The target was the bacterial TnpV protein, or possibly one domain of it: MAEQIYLTQYGLMAERHWREFLPAMVREMEANGTLMEALFEAQEITLDEMEALTRQLETEQKMTPQQAHDTAWEMIRERYILLPPEES

The starting nanobody, numbered sequentially along its chain, was: AVQLQASGGGFVQPGGSLRLSCAASGFTNDIYGMGWFRQAPGKEREFVSAIFWRTGIAYYADSVKGRFTISRDNSKNTVYLQMNSLRAEDTATYYCAATTSIDVLRLGNYEYWGQGTQVTVSS

Predicted complex (target, then binder):
């Protein structure tokens, strides 16, 4: 099968953010044909880290599932998805 | 600090094969990908191949497509380059590198570099 890349919540969020705040990077990735794969990589890393950190917060910090999720997102969101805007 | 150790270079006849390895130590969770670059005498360093670390999606320079295969082993923090159907023009020092940038095709984004390993393809 040719395509197995499927963007979900985090990948779609990254695409919106990158197009608005990192347009030069997006243009380069579109020219190179790598944008969808880069979004997918960021999404998959984020899913992995969210699962691990949420579980840790629930078990070690005794947070409710919602508290753990919201806390993990605050700690992770700028690592891969909500990247810092381009300066120029 | 991330340190990269490349190995597997050597002398080989045209049409032969070599497998390069690059082991990483000090690996952090902010590495997006790893790549191979090469530099022949008198030429600029050029992109050969890169791989996204988590998903394993790979890219190749046109000159090596169909002959070279990049792969990784996440449990060993190691990337490999299987080089088949080697040609004289593949002669170069091969460098492995790692990047914290999601744009894995851009040479300028690679922050961590190995020492290189020589590949020589000659009759």
């Amino acid at each position: 099968m040719a395509e197995q890349i499927y963007l979900t919540q985090y990948g779609l969020m990254a695409e919106r953010h990158w197009r608005e705040f990192l347009p030069a990077m997006v243009r380069e990735m579109e020219a190179n044909g790598t944008l969808m794969e880069a979004l997918f990589e960021a999404q998959e890393i984020t899913l992995d880290e969210m699962e691990a950190l949420t579980r840790q917060l629930e078990t070690e910090q005794k947070m409710t599932p919602q508290q753990a999720h919201d806390t993990a997102w605050e700690m992770i969101r700028e690592r891969y998805i909500l990247l810092p805007p381009e300066e120029s | 600090a991330v340190q990269l150790q490349a190995s597997g270079g050597g002398f080989v006849q045209p049409g032969g094969s070599l497998r390069l390895s690059c082991a990483a130590s000090g690996f952090t969770n902010d590495i997006y990908g790893m790549g191979w670059f090469r530099q022949a005498p008198g030429k600029e360093r050029e992109f050969v191949s890169a791989i996204f670390w988590r998903t394993g999606i790979a890219y190749y320079a046109d000159s090596v497509k169909g002959r070279f295969t990049i792969s990784r082993d996440n449990s060993k923090n190691t990337v490999y380059l299987q080089m088949n159907s080697l040609r004289a023009e593949d002669t170069a020092t091969y460098y492995c590198a790692a990047t914290t940038s999601i744009d894995v095709l851009r040479l300028g984004n690679y922050e961590y570099w190995g020492q290189g390993t020589q590949v020589t393809v000659s009759s």

All structures and binding effects described here were model predictions, and experiments might show something different.

## Mutant 1: D103V

With D103V, the predicted affinity of the binder for the target fell sharply. Asp103, in the binder's CDR3 loop, had rested against target Met29, close to the like charge of target Glu28. Valine removed that charge and offered a nonpolar partner for the methionine, yet the mutant could not be placed reliably on the target. The contacts did not explain the loss. The starting design remained the parent, meaning the best design so far, on which the next mutation was made.

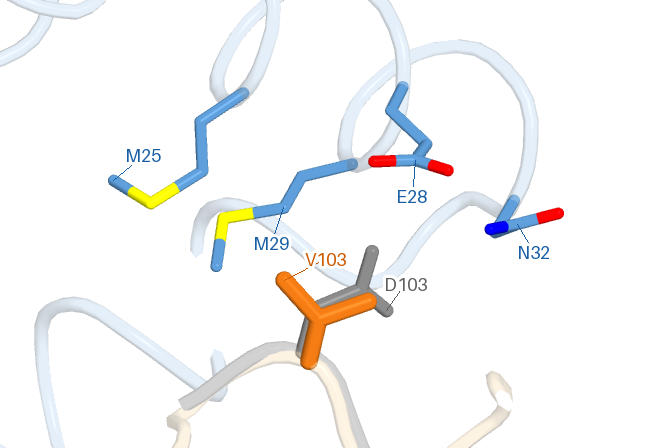
D103V is shown with the old side chain in gray, the new one in orange, and target Met25, Glu28, Met29 and Asn32 in blue. Only one of the repeated predictions is pictured each time, with dashes for its possible hydrogen bonds; the text follows the consensus of the predictions, so the two can differ.

## Mutant 2: F52R

F52R seemed to leave the predicted affinity intact. Phe52, in CDR2, had lain against Glu37, Ala38 and Glu41 on a target helix, and arginine reached the same residues, perhaps because its long side chain could stand in for the ring. Elsewhere, binder Tyr32 gained contact with target Glu41, while binder Leu105 drew away from target Thr34. With no net benefit, the mutation was not kept.

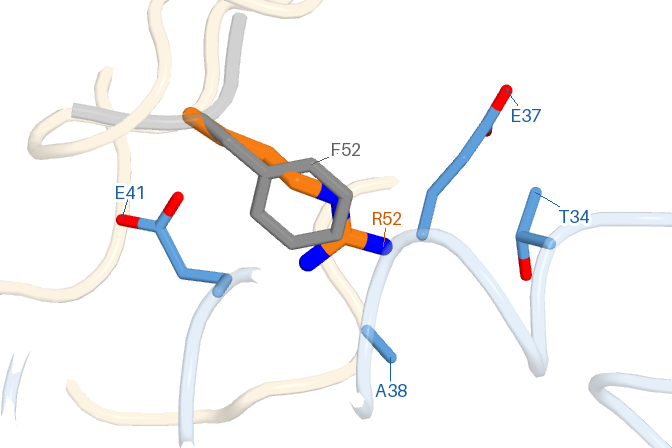
F52R is shown beside target Thr34, Glu37, Ala38 and Glu41.

## Mutant 3: T55K

For T55K, computed binding to the target was much lower. Thr55, in CDR2, had nestled against target Phe40, Glu41 and Glu44, hydrogen bonding to Glu41 through both backbone and side chain. Lysine might seem suited to such acidic neighbors, but no dependable binding mode emerged. Its charge probably could not make up for losing a compact, hydrogen-bonded fit, and the parent kept threonine.

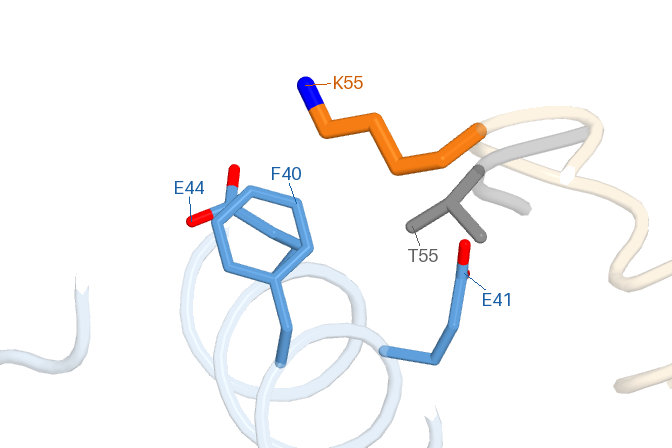
T55K is shown with target Phe40, Glu41 and Glu44.

## Mutant 4: D103G

With D103G, the modelled affinity dropped steeply. Glycine removed the side chain that had touched target Met29, and the binder's position became uncertain. Added loop flexibility may have contributed, but could not account for the similar result with valine. More likely, aspartate supplied something that both replacements lacked, and it was retained.

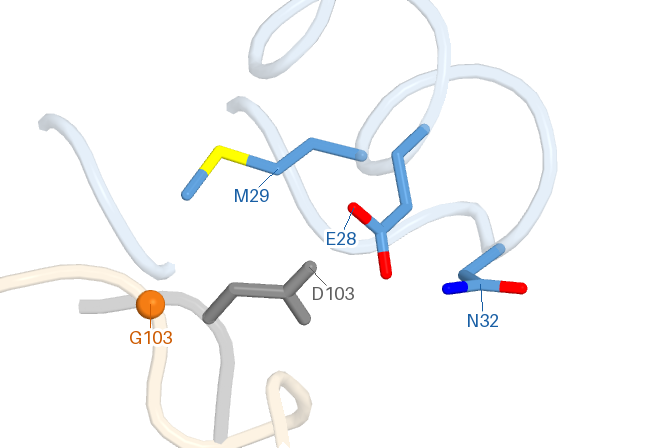
D103G is shown near target Glu28, Met29 and Asn32.

## Mutant 5: N29S

N29S appeared to leave the computed affinity much as it was. Asn29, in CDR1, had made a backbone hydrogen bond with target Tyr80, and serine preserved it. A bond made through the main chain can survive a change of side chain, which probably explained the tolerance. The parent was unchanged.

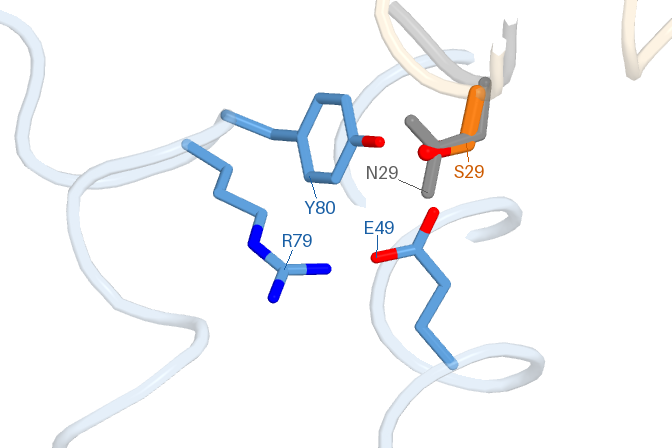
N29S is shown with target Glu49, Arg79 and Tyr80.

## Mutant 6: Y32I

For Y32I, predicted binding was much higher. Both tyrosine and isoleucine at this CDR1 position leaned on target Ile45 and Tyr80. The differences lay elsewhere: binder Ile102 now reached target Ala42, and binder Asn29 lost its backbone hydrogen bond to target Tyr80. The smaller, branched side chain may have let the binder settle more snugly on this hydrophobic patch, although the contacts alone did not account for so large a gain. This mutant became the parent.

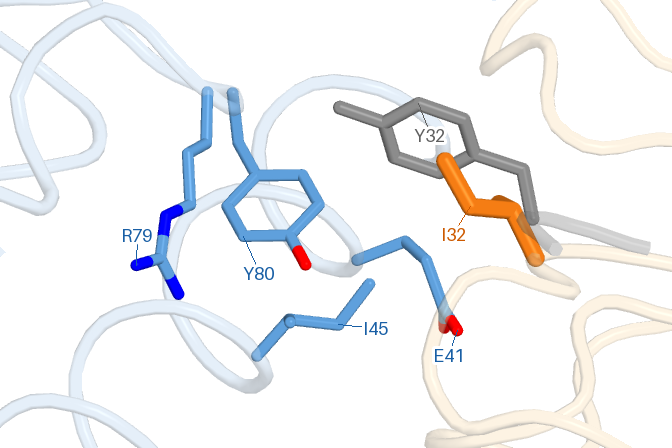
Y32I is shown among target Glu41, Ile45, Arg79 and Tyr80.

## Mutant 7: I32M

With I32M, the expected affinity fell far below that of the new parent. Methionine still touched target Ile45 and Tyr80, but binder Arg54 lost its salt bridge to target Glu44. Methionine and tyrosine are both longer than isoleucine and both fared worse, suggesting that compact shape mattered here as well as hydrophobicity. Ile32 stayed.

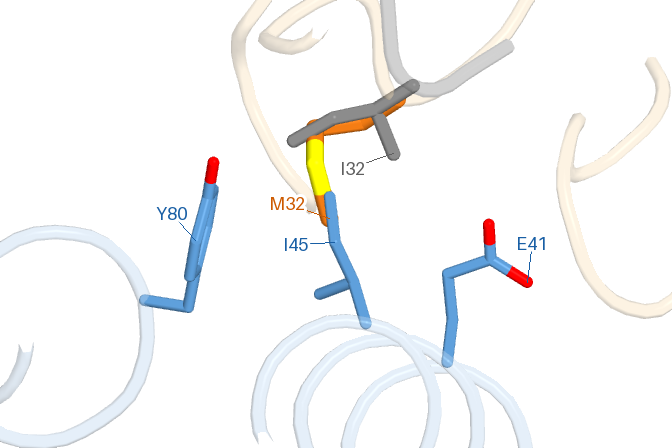
I32M is shown beside target Glu41, Ile45 and Tyr80.

## Mutant 8: T55N

T55N seemed to diminish the predicted affinity greatly, and the mutant had no well-defined position on the target. Asparagine can form hydrogen bonds, but its flat amide reaches farther than the threonine hydroxyl. It probably could not reproduce both the bond to target Glu41 and the fit against target Phe40 and Glu44. The mutation was discarded.

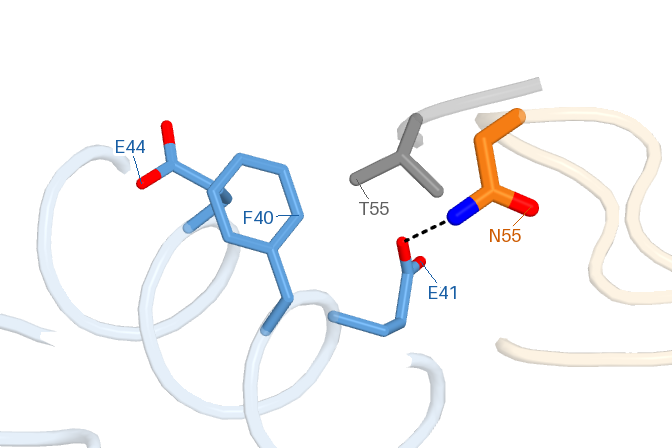
T55N is shown near target Phe40, Glu41 and Glu44.

## Mutant 9: T55S

For T55S, modelled binding was far lower, again without a trustworthy complex. Serine retained a hydroxyl like the one that had bonded to target Glu41 and lacked only threonine's methyl group. Together with the lysine and asparagine results, this implied that the whole branched side chain mattered, with the methyl perhaps filling space or orienting the hydroxyl. Thr55 was kept.

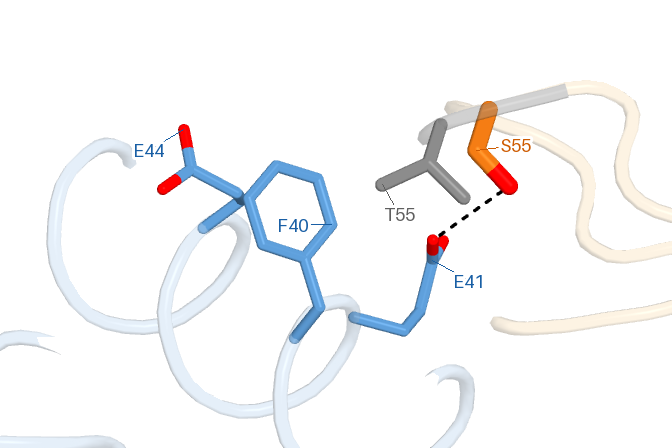
T55S is shown alongside target Phe40, Glu41 and Glu44.

## Mutant 10: F52H

With F52H, the computed affinity fell a long way. Histidine stayed against target Ala38 and Glu41 but no longer reached target Glu37, which phenylalanine and arginine had both touched. The smaller, more polar ring may have sat awkwardly on the helix, though this modest change in contacts hardly explained the size of the loss. The parent kept Phe52.

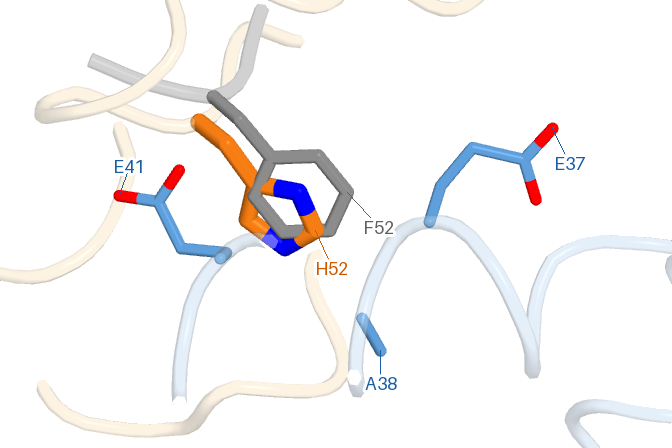
F52H is shown with target Glu37, Ala38 and Glu41.

## Mutant 11: W53R

W53R appeared to enhance the predicted affinity. Trp53, in CDR2, had only grazed target Glu41, and arginine brushed just as lightly against target Glu41, Ile45 and Glu49. Binder Ile32 also gained contact with target Glu41, while binder Tyr59 parted from target Glu37. No new salt bridge formed, so the benefit plausibly came from replacing a bulky, little-used ring with a positive charge near an acidic surface. The new parent carried Y32I+W53R.

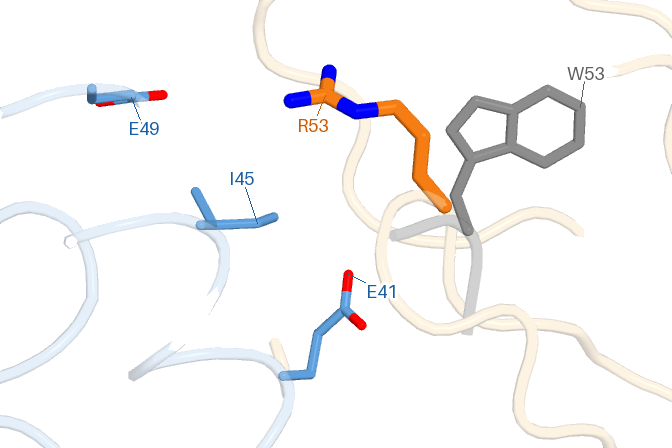
W53R is shown beside target Glu41, Ile45 and Glu49.

## Mutant 12: I102F

For I102F, computed binding was higher. Ile102, in CDR3, had occupied a largely hydrophobic site formed by target Trp18, Met25, Ala38, Glu41 and Ala42. Phenylalanine gave up Met25, kept the rest and extended to target Tyr80, while binder Ile32 lost touch with target Glu41 and Ile45. The larger ring probably filled the site better and suited its aromatic neighbors. The mutation was carried forward, making Y32I+W53R+I102F the parent.

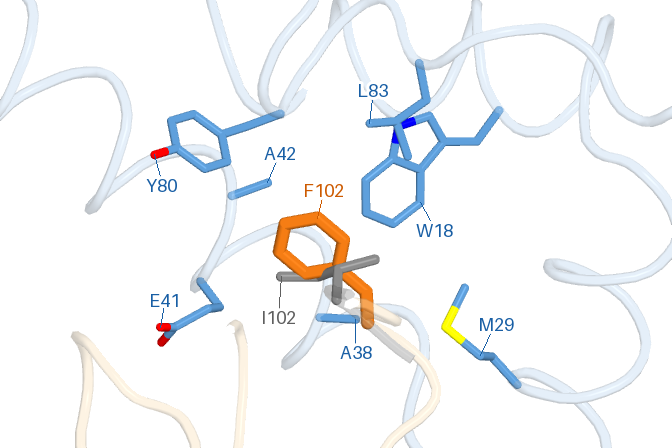
I102F is shown among target Trp18, Met29, Ala38, Glu41, Ala42, Tyr80 and Leu83.

## Mutant 13: F52N

With F52N, the predicted affinity dropped sharply. A short amide replaced the ring that had covered target Glu37, Ala38 and Glu41, and no reliable arrangement of the complex was found. Like histidine, asparagine may have held polar atoms where they found no good partner, but there were no dependable contacts to confirm this. The parent stood.

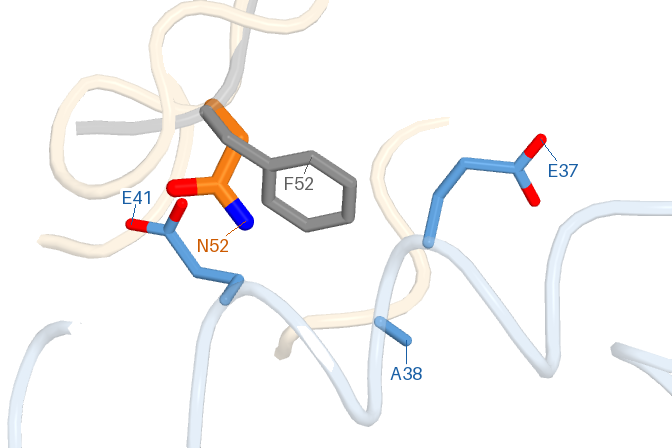
F52N is shown with the mutant laid onto the parent's pose, beside target Glu37, Ala38 and Glu41.

## Mutant 14: F52S

F52S seemed to leave the modelled affinity intact. Serine lost the ring's contacts with target Glu37 and Ala38, and binder Phe102 also parted from Ala38. However, serine still touched target Glu41 and formed a hydrogen bond to it, which may have compensated. Neither size nor polarity alone therefore explained this position, where arginine and serine were tolerated but histidine and asparagine were not. The mutation was not adopted.

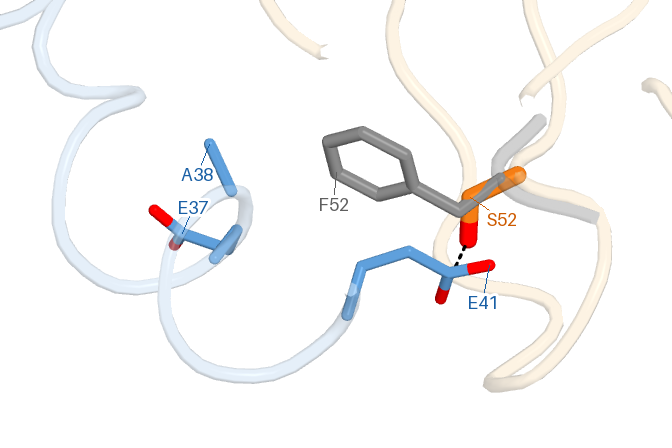
F52S is shown near target Glu37, Ala38 and Glu41.

## Mutant 15: D103R

For D103R, expected binding was much lower. Reversing the charge could in principle have created an attraction to target Glu28. Instead, the binder was modelled in a different orientation, with Arg103 against target Glu44 and Asp48 and salt-bridged to Glu44. Since valine, glycine and arginine all lost the original binding mode, aspartate may have helped to maintain it, perhaps by shaping CDR3. Asp103 remained.

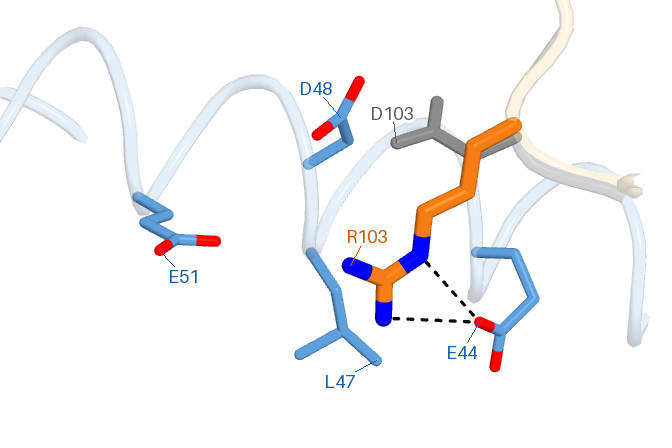
D103R is shown with the parent laid onto the mutant's pose, near target Glu44, Leu47, Asp48 and Glu51.

## Mutant 16: R106H

With R106H, the computed affinity stayed about where it was. Arg106, in CDR3, had formed a salt bridge with target Glu28, whereas histidine simply rested against that residue. The bridge apparently added little, as is common when water competes for the charged groups. The parent was retained.

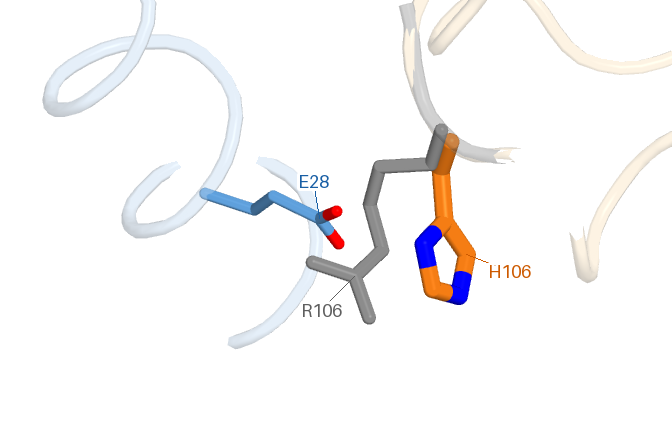
R106H is shown beside target Glu28.

## Mutant 17: R54K

R54K appeared to preserve the predicted affinity. Like arginine, lysine at this CDR2 position made a backbone hydrogen bond to target Glu41 and lay along target Glu44, Ile45 and Asp48. It kept the salt bridge to Asp48 but lost the one to Glu44. A long, positive side chain thus seemed sufficient, and loss of the Glu44 bridge was unlikely to be the whole explanation for I32M. Arg54 was kept.

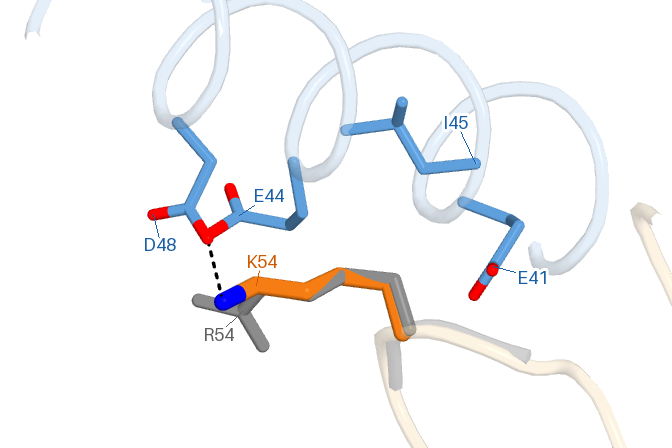
R54K is shown with target Glu41, Glu44, Ile45 and Asp48.

## What the target wanted from a binder

The best design overall was Y32I+W53R+I102F, which had a confidently modelled interface and was predicted to bind far better than the starting nanobody. Its sequence was: AVQLQASGGGFVQPGGSLRLSCAASGFTNDIIGMGWFRQAPGKEREFVSAIFRRTGIAYYADSVKGRFTISRDNSKNTVYLQMNSLRAEDTATYYCAATTSFDVLRLGNYEYWGQGTQVTVSS

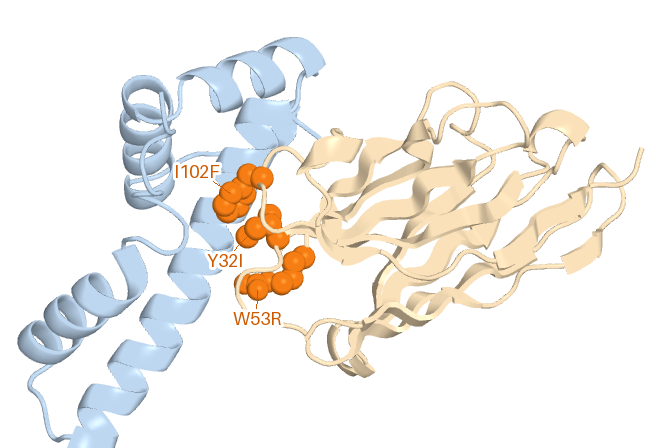
The whole final complex is shown with the target in pale blue, the binder in pale orange and the side chains that differ from the start as orange spheres.

The predictions favored a binder that combined well-shaped hydrophobic side chains with positive charge along the target's acidic helix. Compact isoleucine at binder position 32, against target Tyr80, gave the largest gain. Phenylalanine was preferred at binder position 102, where it spanned target Trp18, Ala38, Glu41, Ala42 and Tyr80.

In CDR2, binder Arg53, Arg54 and Thr55 all made backbone hydrogen bonds to target Glu41 in the final complex. The predictions favored arginine over tryptophan at 53, accepted arginine or lysine at 54, and tolerated none of the tested substitutes for threonine at 55. Binder position 52 accepted phenylalanine, arginine or serine, and N29S and R106H made little difference.

The mutations to avoid, on these predictions, were methionine at binder position 32, histidine or asparagine at 52, and replacements of binder Thr55 or Asp103. That aspartate was best left in place even though it sat near a negative charge on the target.